# Side-chain replacements in a nanobody designed against a DUF2384 protein

The target was a DUF2384 domain-containing protein from Microvirga sp. VF16: MEAFTEAVAEAIAEHHRAGRSVYGTDADGDLCEFPPEGPLRKLSEVEVEIVLRVVDWAGSLEQAWAWYRRQALPGFGGLTADELVKHGRAEAVRSYLDRVGSGGFA

The starting nanobody had the sequence: QVQLVESGGGLVQPGGSLRLSCAASRSVSNIGNMGWYRQAPGKERESVASHPAFGAPSYADSVKGRFTISRDNAKNTVYLQMNSLKPEDTAVYYCTTRIGRSRPLSWGQGTQVTVSS

Predicted structure:
């Protein structure tokens, strides 16, 4: 478990007071989510790949993660990108993003 | 892609101090490792300092106790405070960022630091 600096801890607390997760690499270079409640969670490389593809279109990291978790993708029976990835269908999400171009919007 | 712009280099006498800055073009860099490498003429590039998004920074043995890396995520900027500078610290200093282990390491153009009498 890596200790946080005081400045990093204050930044995290600010986001947590607003109900927002904080995202980033740990000291080992693994990408993680630190939610307002619960432990630090390691992110899969696939999850991060897909979120980063849409960040410009979404306008922020927060909006990109919101899309990933909550936006149903057209033609996938109401499933989100997150659900498709969890069911082993990451290639379906990648193909969807390829088809809609860099925008990634339904 | 993230664009990185280094500044703060210059000529300084031994024992002096400099503060390097690196501004990232996008806030997405705040989730990655940000760091500094340096390359002296005729030498291989070497890691100087690295700061993850979560956790403590790390330093090369040759700079521990003299250099301090810090981040200002509100400004998408990483800093390197260099104290007690030695002629051996003379190099081009490059800012770096890496988001995850599988993505390419990004580099800035570099800023020259020269430590000379």
């Amino acid at each position: 478990m890596e200790a946080f600096t005081e400045a990093v801890a204050e930044a995290i607390a600010e986001h947590h007071r607003a109900g927002r997760s904080v995202y980033g690499t740990d000291a080992d270079g693994d990408l993680c989510e630190f939610p307002p409640e619960g432990p630090l969670r390691k992110l899969s490389e696939v999850e991060v790949e897909i979120v980063l593809r849409v960040v410009d279109w979404a306008g922020s990291l927060e909006q990109a993660w919101a899309w990933y978790r909550r936006q149903a993708l057209p033609g996938f029976g109401g499933l989100t990108a997150d659900e498709l990835v969890k069911h082993g269908r990451a290639e379906a999400v990648r193909s969807y993003l390829d088809r809609v171009g860099s925008g990634g919007f339904a | 892609q993230v664009q990185l712009v280094e500044s703060g280099g210059g000529l300084v006498q031994p024992g002096g101090s400099l503060r390097l800055s690196c501004a990232a073009s996008r806030s997405v860099s705040n989730i990655g490792n940000m760091g500094w490498y340096r390359q002296a003429p005729g030498k291989e590039r070497e890691s100087v300092a690295s700061h993850p998004a979560f956790g403590a920074p790390s330093y090369a043995d040759s700079v521990k106790g003299r250099f301090t890396i810090s981040r200002d995520n509100a400004k998408n900027t990483v800093y390197l405070q260099m104290n007690s500078l030695k002629p051996e610290d003379t190099a081009v200093y490059y800012c770096t960022t890496r988001i995850g282990r599988s993505r390419p390491l990004s580099w800035g153009q570099g800023t020259q630091v020269t430590v000379s009498s």

The site combined the target's strands and turn from V22 to F34 with nearby helical residues, including I12, E45, L52 and D56. The binder's CDR1 and CDR2 both hydrogen-bonded to the backbone of target T25, while CDR3 reached target D30, E45 and L52. Residues are numbered sequentially along each chain, not by an antibody scheme. All structures and binding effects were predicted by computation, and none was measured.

## P52L and A56K

In CDR2, binder P52 rested against target D26 and A27, and binder A56 grazed target A3. Replacing both was predicted to weaken binding greatly. The variant had no reliable pose. Proline may have held the loop in shape, but the two effects could not be separated.

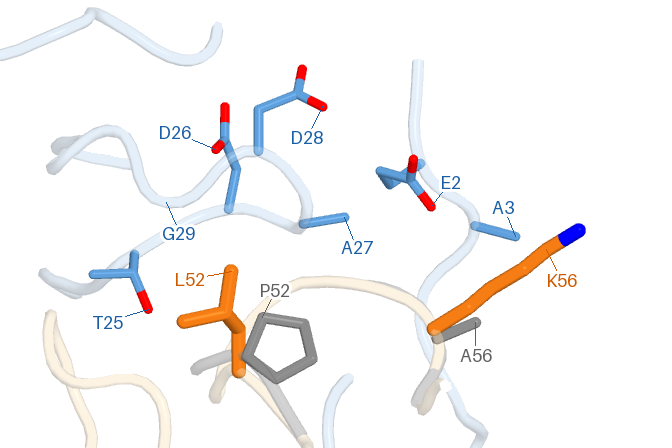
P52L and A56K laid onto the earlier pose near target A3, D26 and A27, with old side chains gray, new ones orange and target residues blue. Here and below, any dashes link polar atoms that lie close in one sampled model; the discussion ignores those that don't recur across predictions.

## N33V and F54L

Binder N33 hydrogen-bonded to target T25, and binder F54 lay in a largely hydrophobic patch including target F4, I12, V22, C32 and F34. The pair of replacements was predicted to weaken binding. Without a dependable pose, contacts offered no explanation, although branched valine may have sat poorly beside the target's strand.

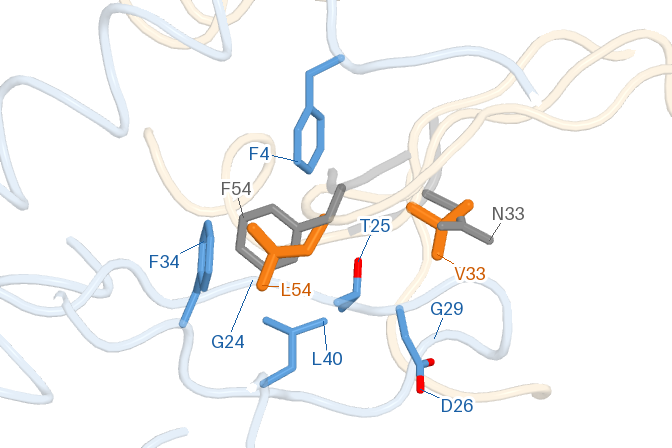
N33V and F54L near target F4, T25 and F34.

## F54V

Besides covering that patch, binder F54 made backbone hydrogen bonds with target T25 and A27. Valine was predicted to strengthen binding, and this variant became the best design so far. V54 touched only target F4, I12 and F34 and kept the T25 bond, while binder V28 moved from target L61 to L52 and V55. A smaller side chain may have let the loops settle more comfortably.

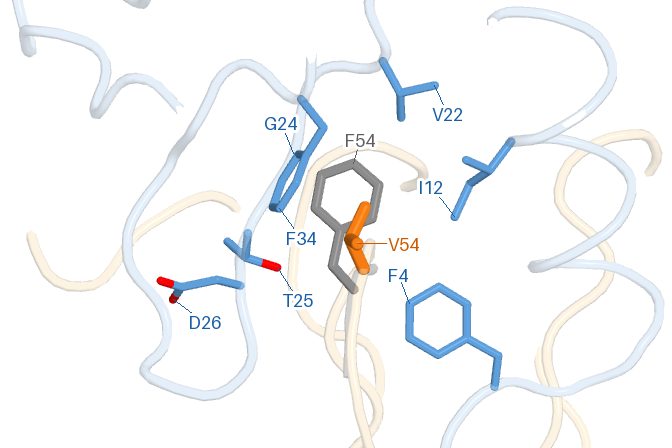
F54V beside target F4, I12, T25 and F34.

## G100F

Binder G100, in CDR3, only brushed target T25, G29 and L31. Predicted binding strengthened with phenylalanine, which was carried forward. The ring packed against target L31, E45, V48, E49 and L52, probably covering hydrophobic surface that glycine had left bare. Binder R101 and S102 also gained backbone hydrogen bonds to target E45.

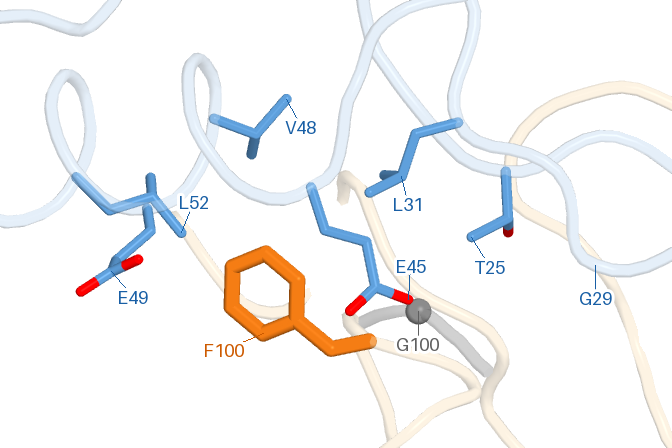
G100F among target L31, E45, V48, E49 and L52.

## F100Y

Binder F100 lay between target L31 and the helix running from E45 to L52. Tyrosine was predicted to weaken binding sharply. No credible pose emerged, which suggested that the added hydroxyl lacked room or a hydrogen-bonding partner.

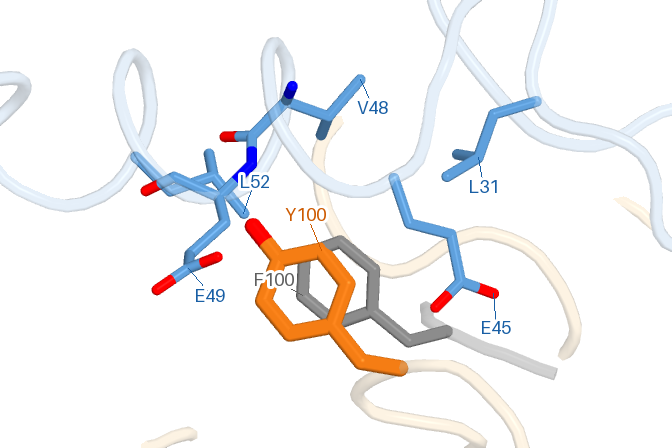
F100Y laid onto the earlier pose near target L31, V48 and L52.

## V28G and S102T

Binder V28 packed against target L52 and V55, and binder S102 hydrogen-bonded to target E45. Together, the replacements were predicted to weaken binding severely. The variant could not be placed with confidence. Glycine removed a hydrophobic side chain and threonine might have crowded a polar contact, so either could have been responsible.

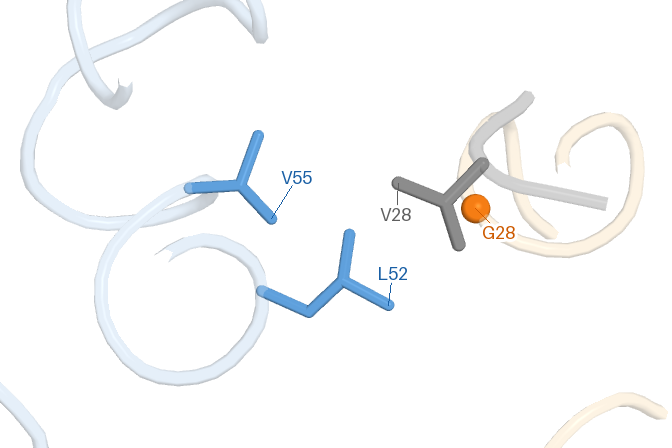
V28G laid onto the earlier pose beside target L52 and V55.

## S29A and V54L

Binder S29 had no lasting target contact, whereas binder V54 touched target F4, I12 and F34. This variant was predicted to strengthen binding and became the best design so far. L54 reached target I12, V22, G24, C32 and F34, and binder P57 gained contact with target T5. A29 stayed off the interface, so better filling by leucine was the likelier cause, though it was not isolated. Leucine's acceptance here also cast suspicion on N33V in the earlier pair.

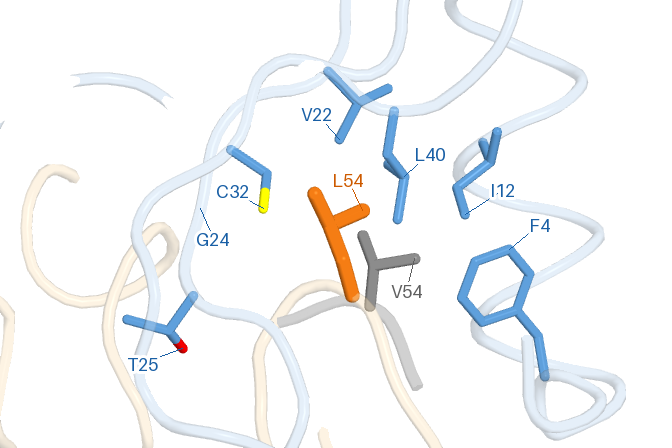
V54L near target I12, V22, G24 and C32.

## G32A

Binder G32 made only glancing contact with target T25. Alanine left predicted binding essentially unchanged and was not kept. It too merely grazed T25, and the few contacts gained by other residues apparently added little.

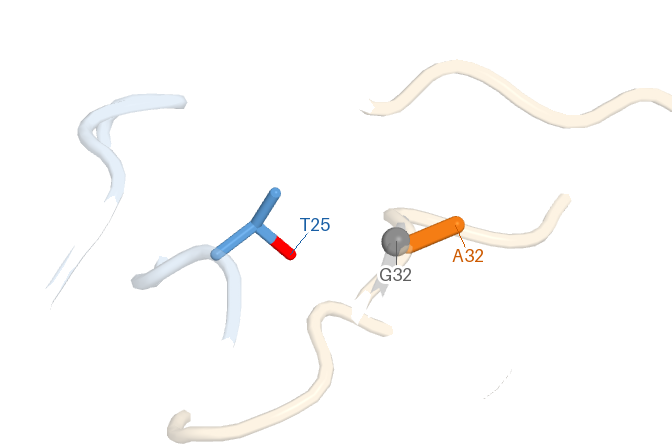
G32A beside target T25.

## L54A and I99L

Binder L54 filled the patch around target I12 and V22, and binder I99 leaned on target L52. A large weakening of binding was predicted for the pair. The pose shifted: A54 kept its backbone bond to target T25 but packed only on F34, and L99 made just faint contacts. Hydrophobic packing had thinned at both positions, and either loss could have mattered.

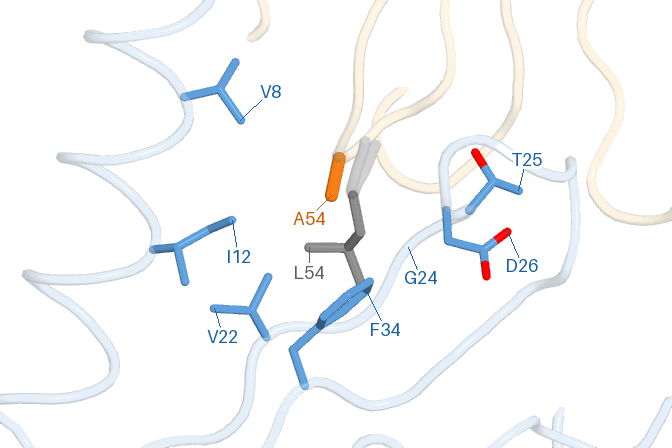
L54A near target I12, V22, T25 and F34.

## G55M

Binder G55 lightly touched target F4. Methionine was predicted to weaken binding substantially. It packed against target F4, D26 and A27, but binder L54 lost target I12 and C32, and binder I99 lost target L52. The added bulk probably displaced more valuable contacts, or the loop needed glycine's backbone freedom.

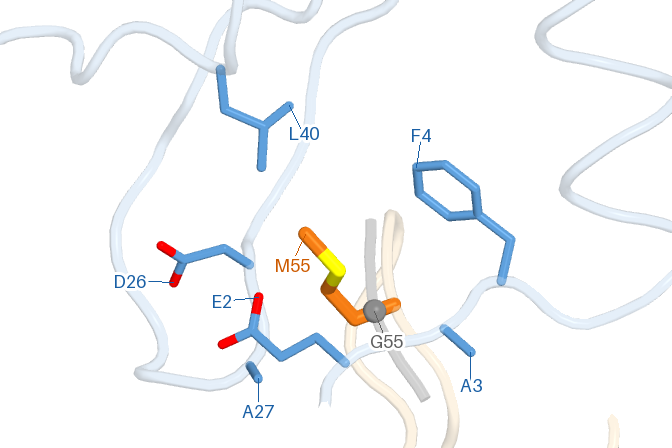
G55M near target F4, D26 and A27.

## A53L

Binder A53 lay against target G24 and made backbone hydrogen bonds with target T25. Predicted binding was about the same with leucine, so alanine stayed. L53 kept the G24 contact and the backbone-to-backbone bond but found no new partner, suggesting that this position worked mainly through its main chain.

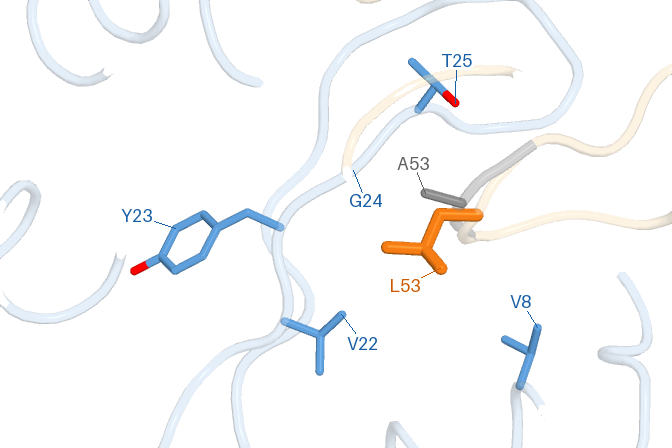
A53L alongside target Y23, G24 and T25.

## P52I and L54V

Binder P52 contacted the target's turn at D26 and A27, and binder L54 occupied the hydrophobic patch. Exchanging both was predicted to weaken binding markedly. No trustworthy pose was obtained. Valine had been acceptable at position 54 before, so losing proline was the stronger suspect, although P52 was never replaced alone.

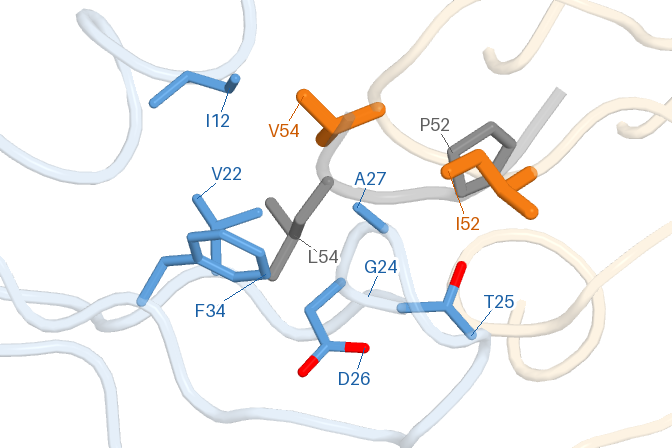
P52I and L54V near target I12, D26, A27 and F34.

## F100G

The ring of binder F100 contacted target L31 and four helical residues. Returning to glycine was predicted to weaken binding greatly. G100 only skimmed target G29 and L31, and binder I31 and I99 both lost target L52. The ring therefore seemed to support the surrounding packing as well as supplying its own.

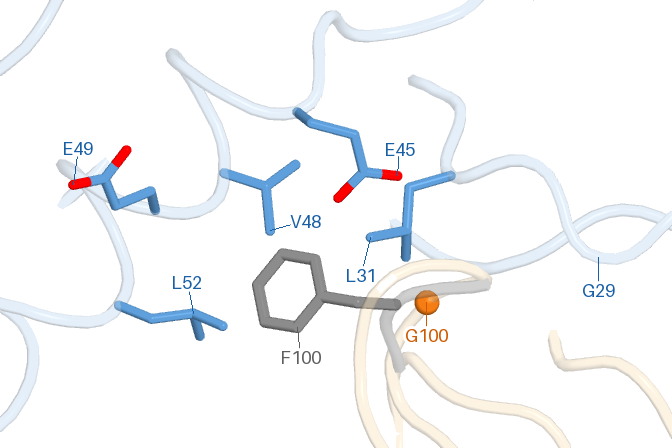
F100G near target L31, V48 and L52.

## R26G and A53Q

Binder R26 formed a salt bridge with target D56, and binder A53 adjoined target G24 and T25. The combination was predicted to weaken binding considerably. Q53 preserved alanine's contacts, but G26 made no steady ones, and binder L54 lost target V22 and C32. The missing salt bridge was a plausible cause, despite a new hydrogen bond from binder S27 to target D56, but glutamine could not be excluded.

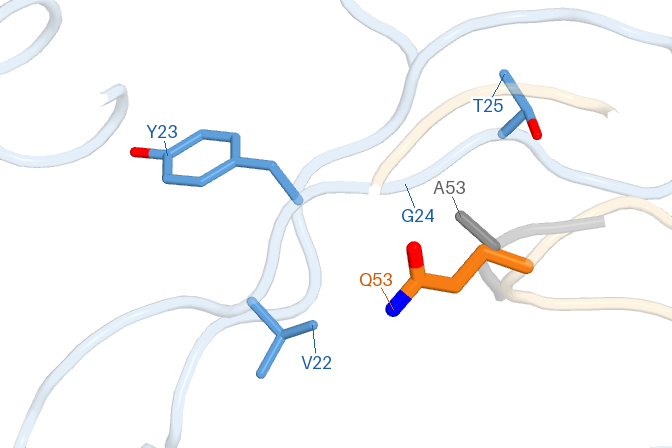
A53Q alongside target V22, G24 and T25.

## N33G

Binder N33 had a backbone hydrogen bond to target T25. Glycine made no appreciable difference to predicted binding and was not adopted. That bond persisted, although binder A53 and L54 lost some contacts. The asparagine side chain thus appeared dispensable.

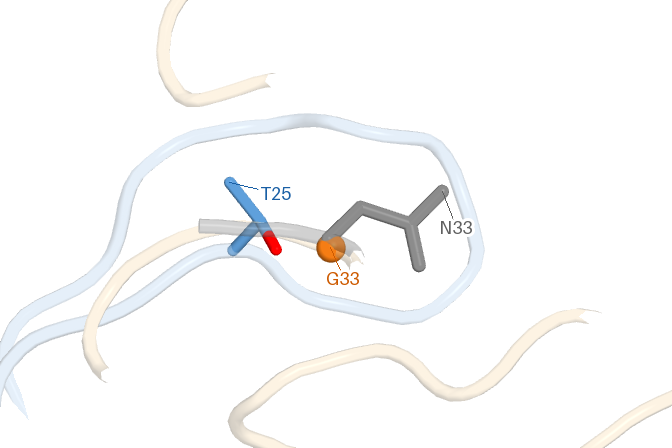
N33G beside target T25.

## G32P and F100L

Binder G32 barely met target T25, while binder F100 packed between target L31 and the helix. With both replaced, binding was predicted to weaken drastically. The variant yielded no convincing pose. Proline could have distorted CDR1, and leucine could have covered the ring's site poorly; neither was tested alone.

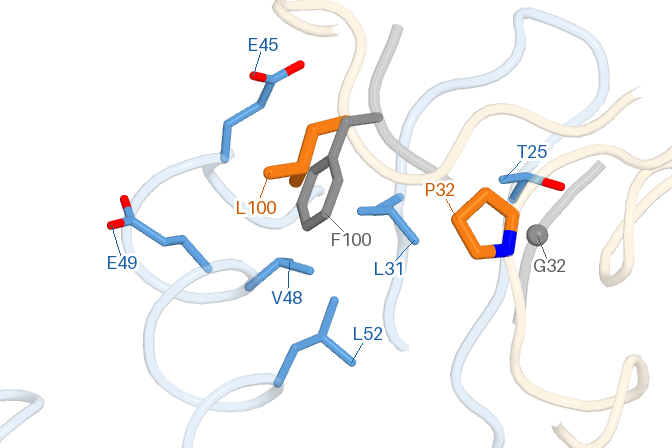
G32P and F100L near target T25, L31, V48 and L52.

## The resulting design and the target's preferences

The best design overall carried S29A, F54L and G100F: QVQLVESGGGLVQPGGSLRLSCAASRSVANIGNMGWYRQAPGKERESVASHPALGAPSYADSVKGRFTISRDNAKNTVYLQMNSLKPEDTAVYYCTTRIFRSRPLSWGQGTQVTVSS

It had a confidently modelled interface and was predicted to bind far more strongly than the starting nanobody.

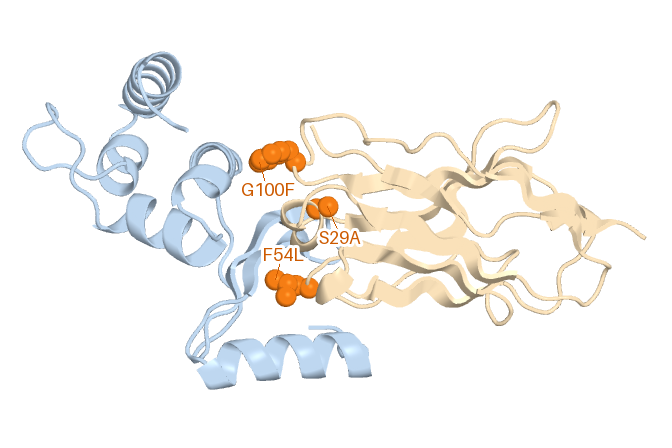
The final complex, with the target pale blue, the binder pale orange and side chains differing from the start as orange spheres.

The predictions favored two hydrophobic anchors flanking backbone hydrogen bonds from binder positions 31, 33, 53 and 54 to target T25. Binder position 54 suited a medium aliphatic side chain against target I12, V22, C32 and F34, with leucine in the best design. Position 100 suited phenylalanine against target L31, V48 and L52, and both tyrosine and glycine were strongly disfavored there.

Around these anchors, binder V28, I31 and I99 covered target L52, binder R26 and R101 formed salt bridges with target D56 and D30, and binder S102 hydrogen-bonded to target E45. The predictions supported retaining R26, V28, P52, I99 and S102, though only on evidence from paired replacements. G32A, N33G and A53L were tolerated without benefit. Bulk at binder position 55 was best avoided, as, less certainly, were proline at 32, valine at 33 and alanine at 54.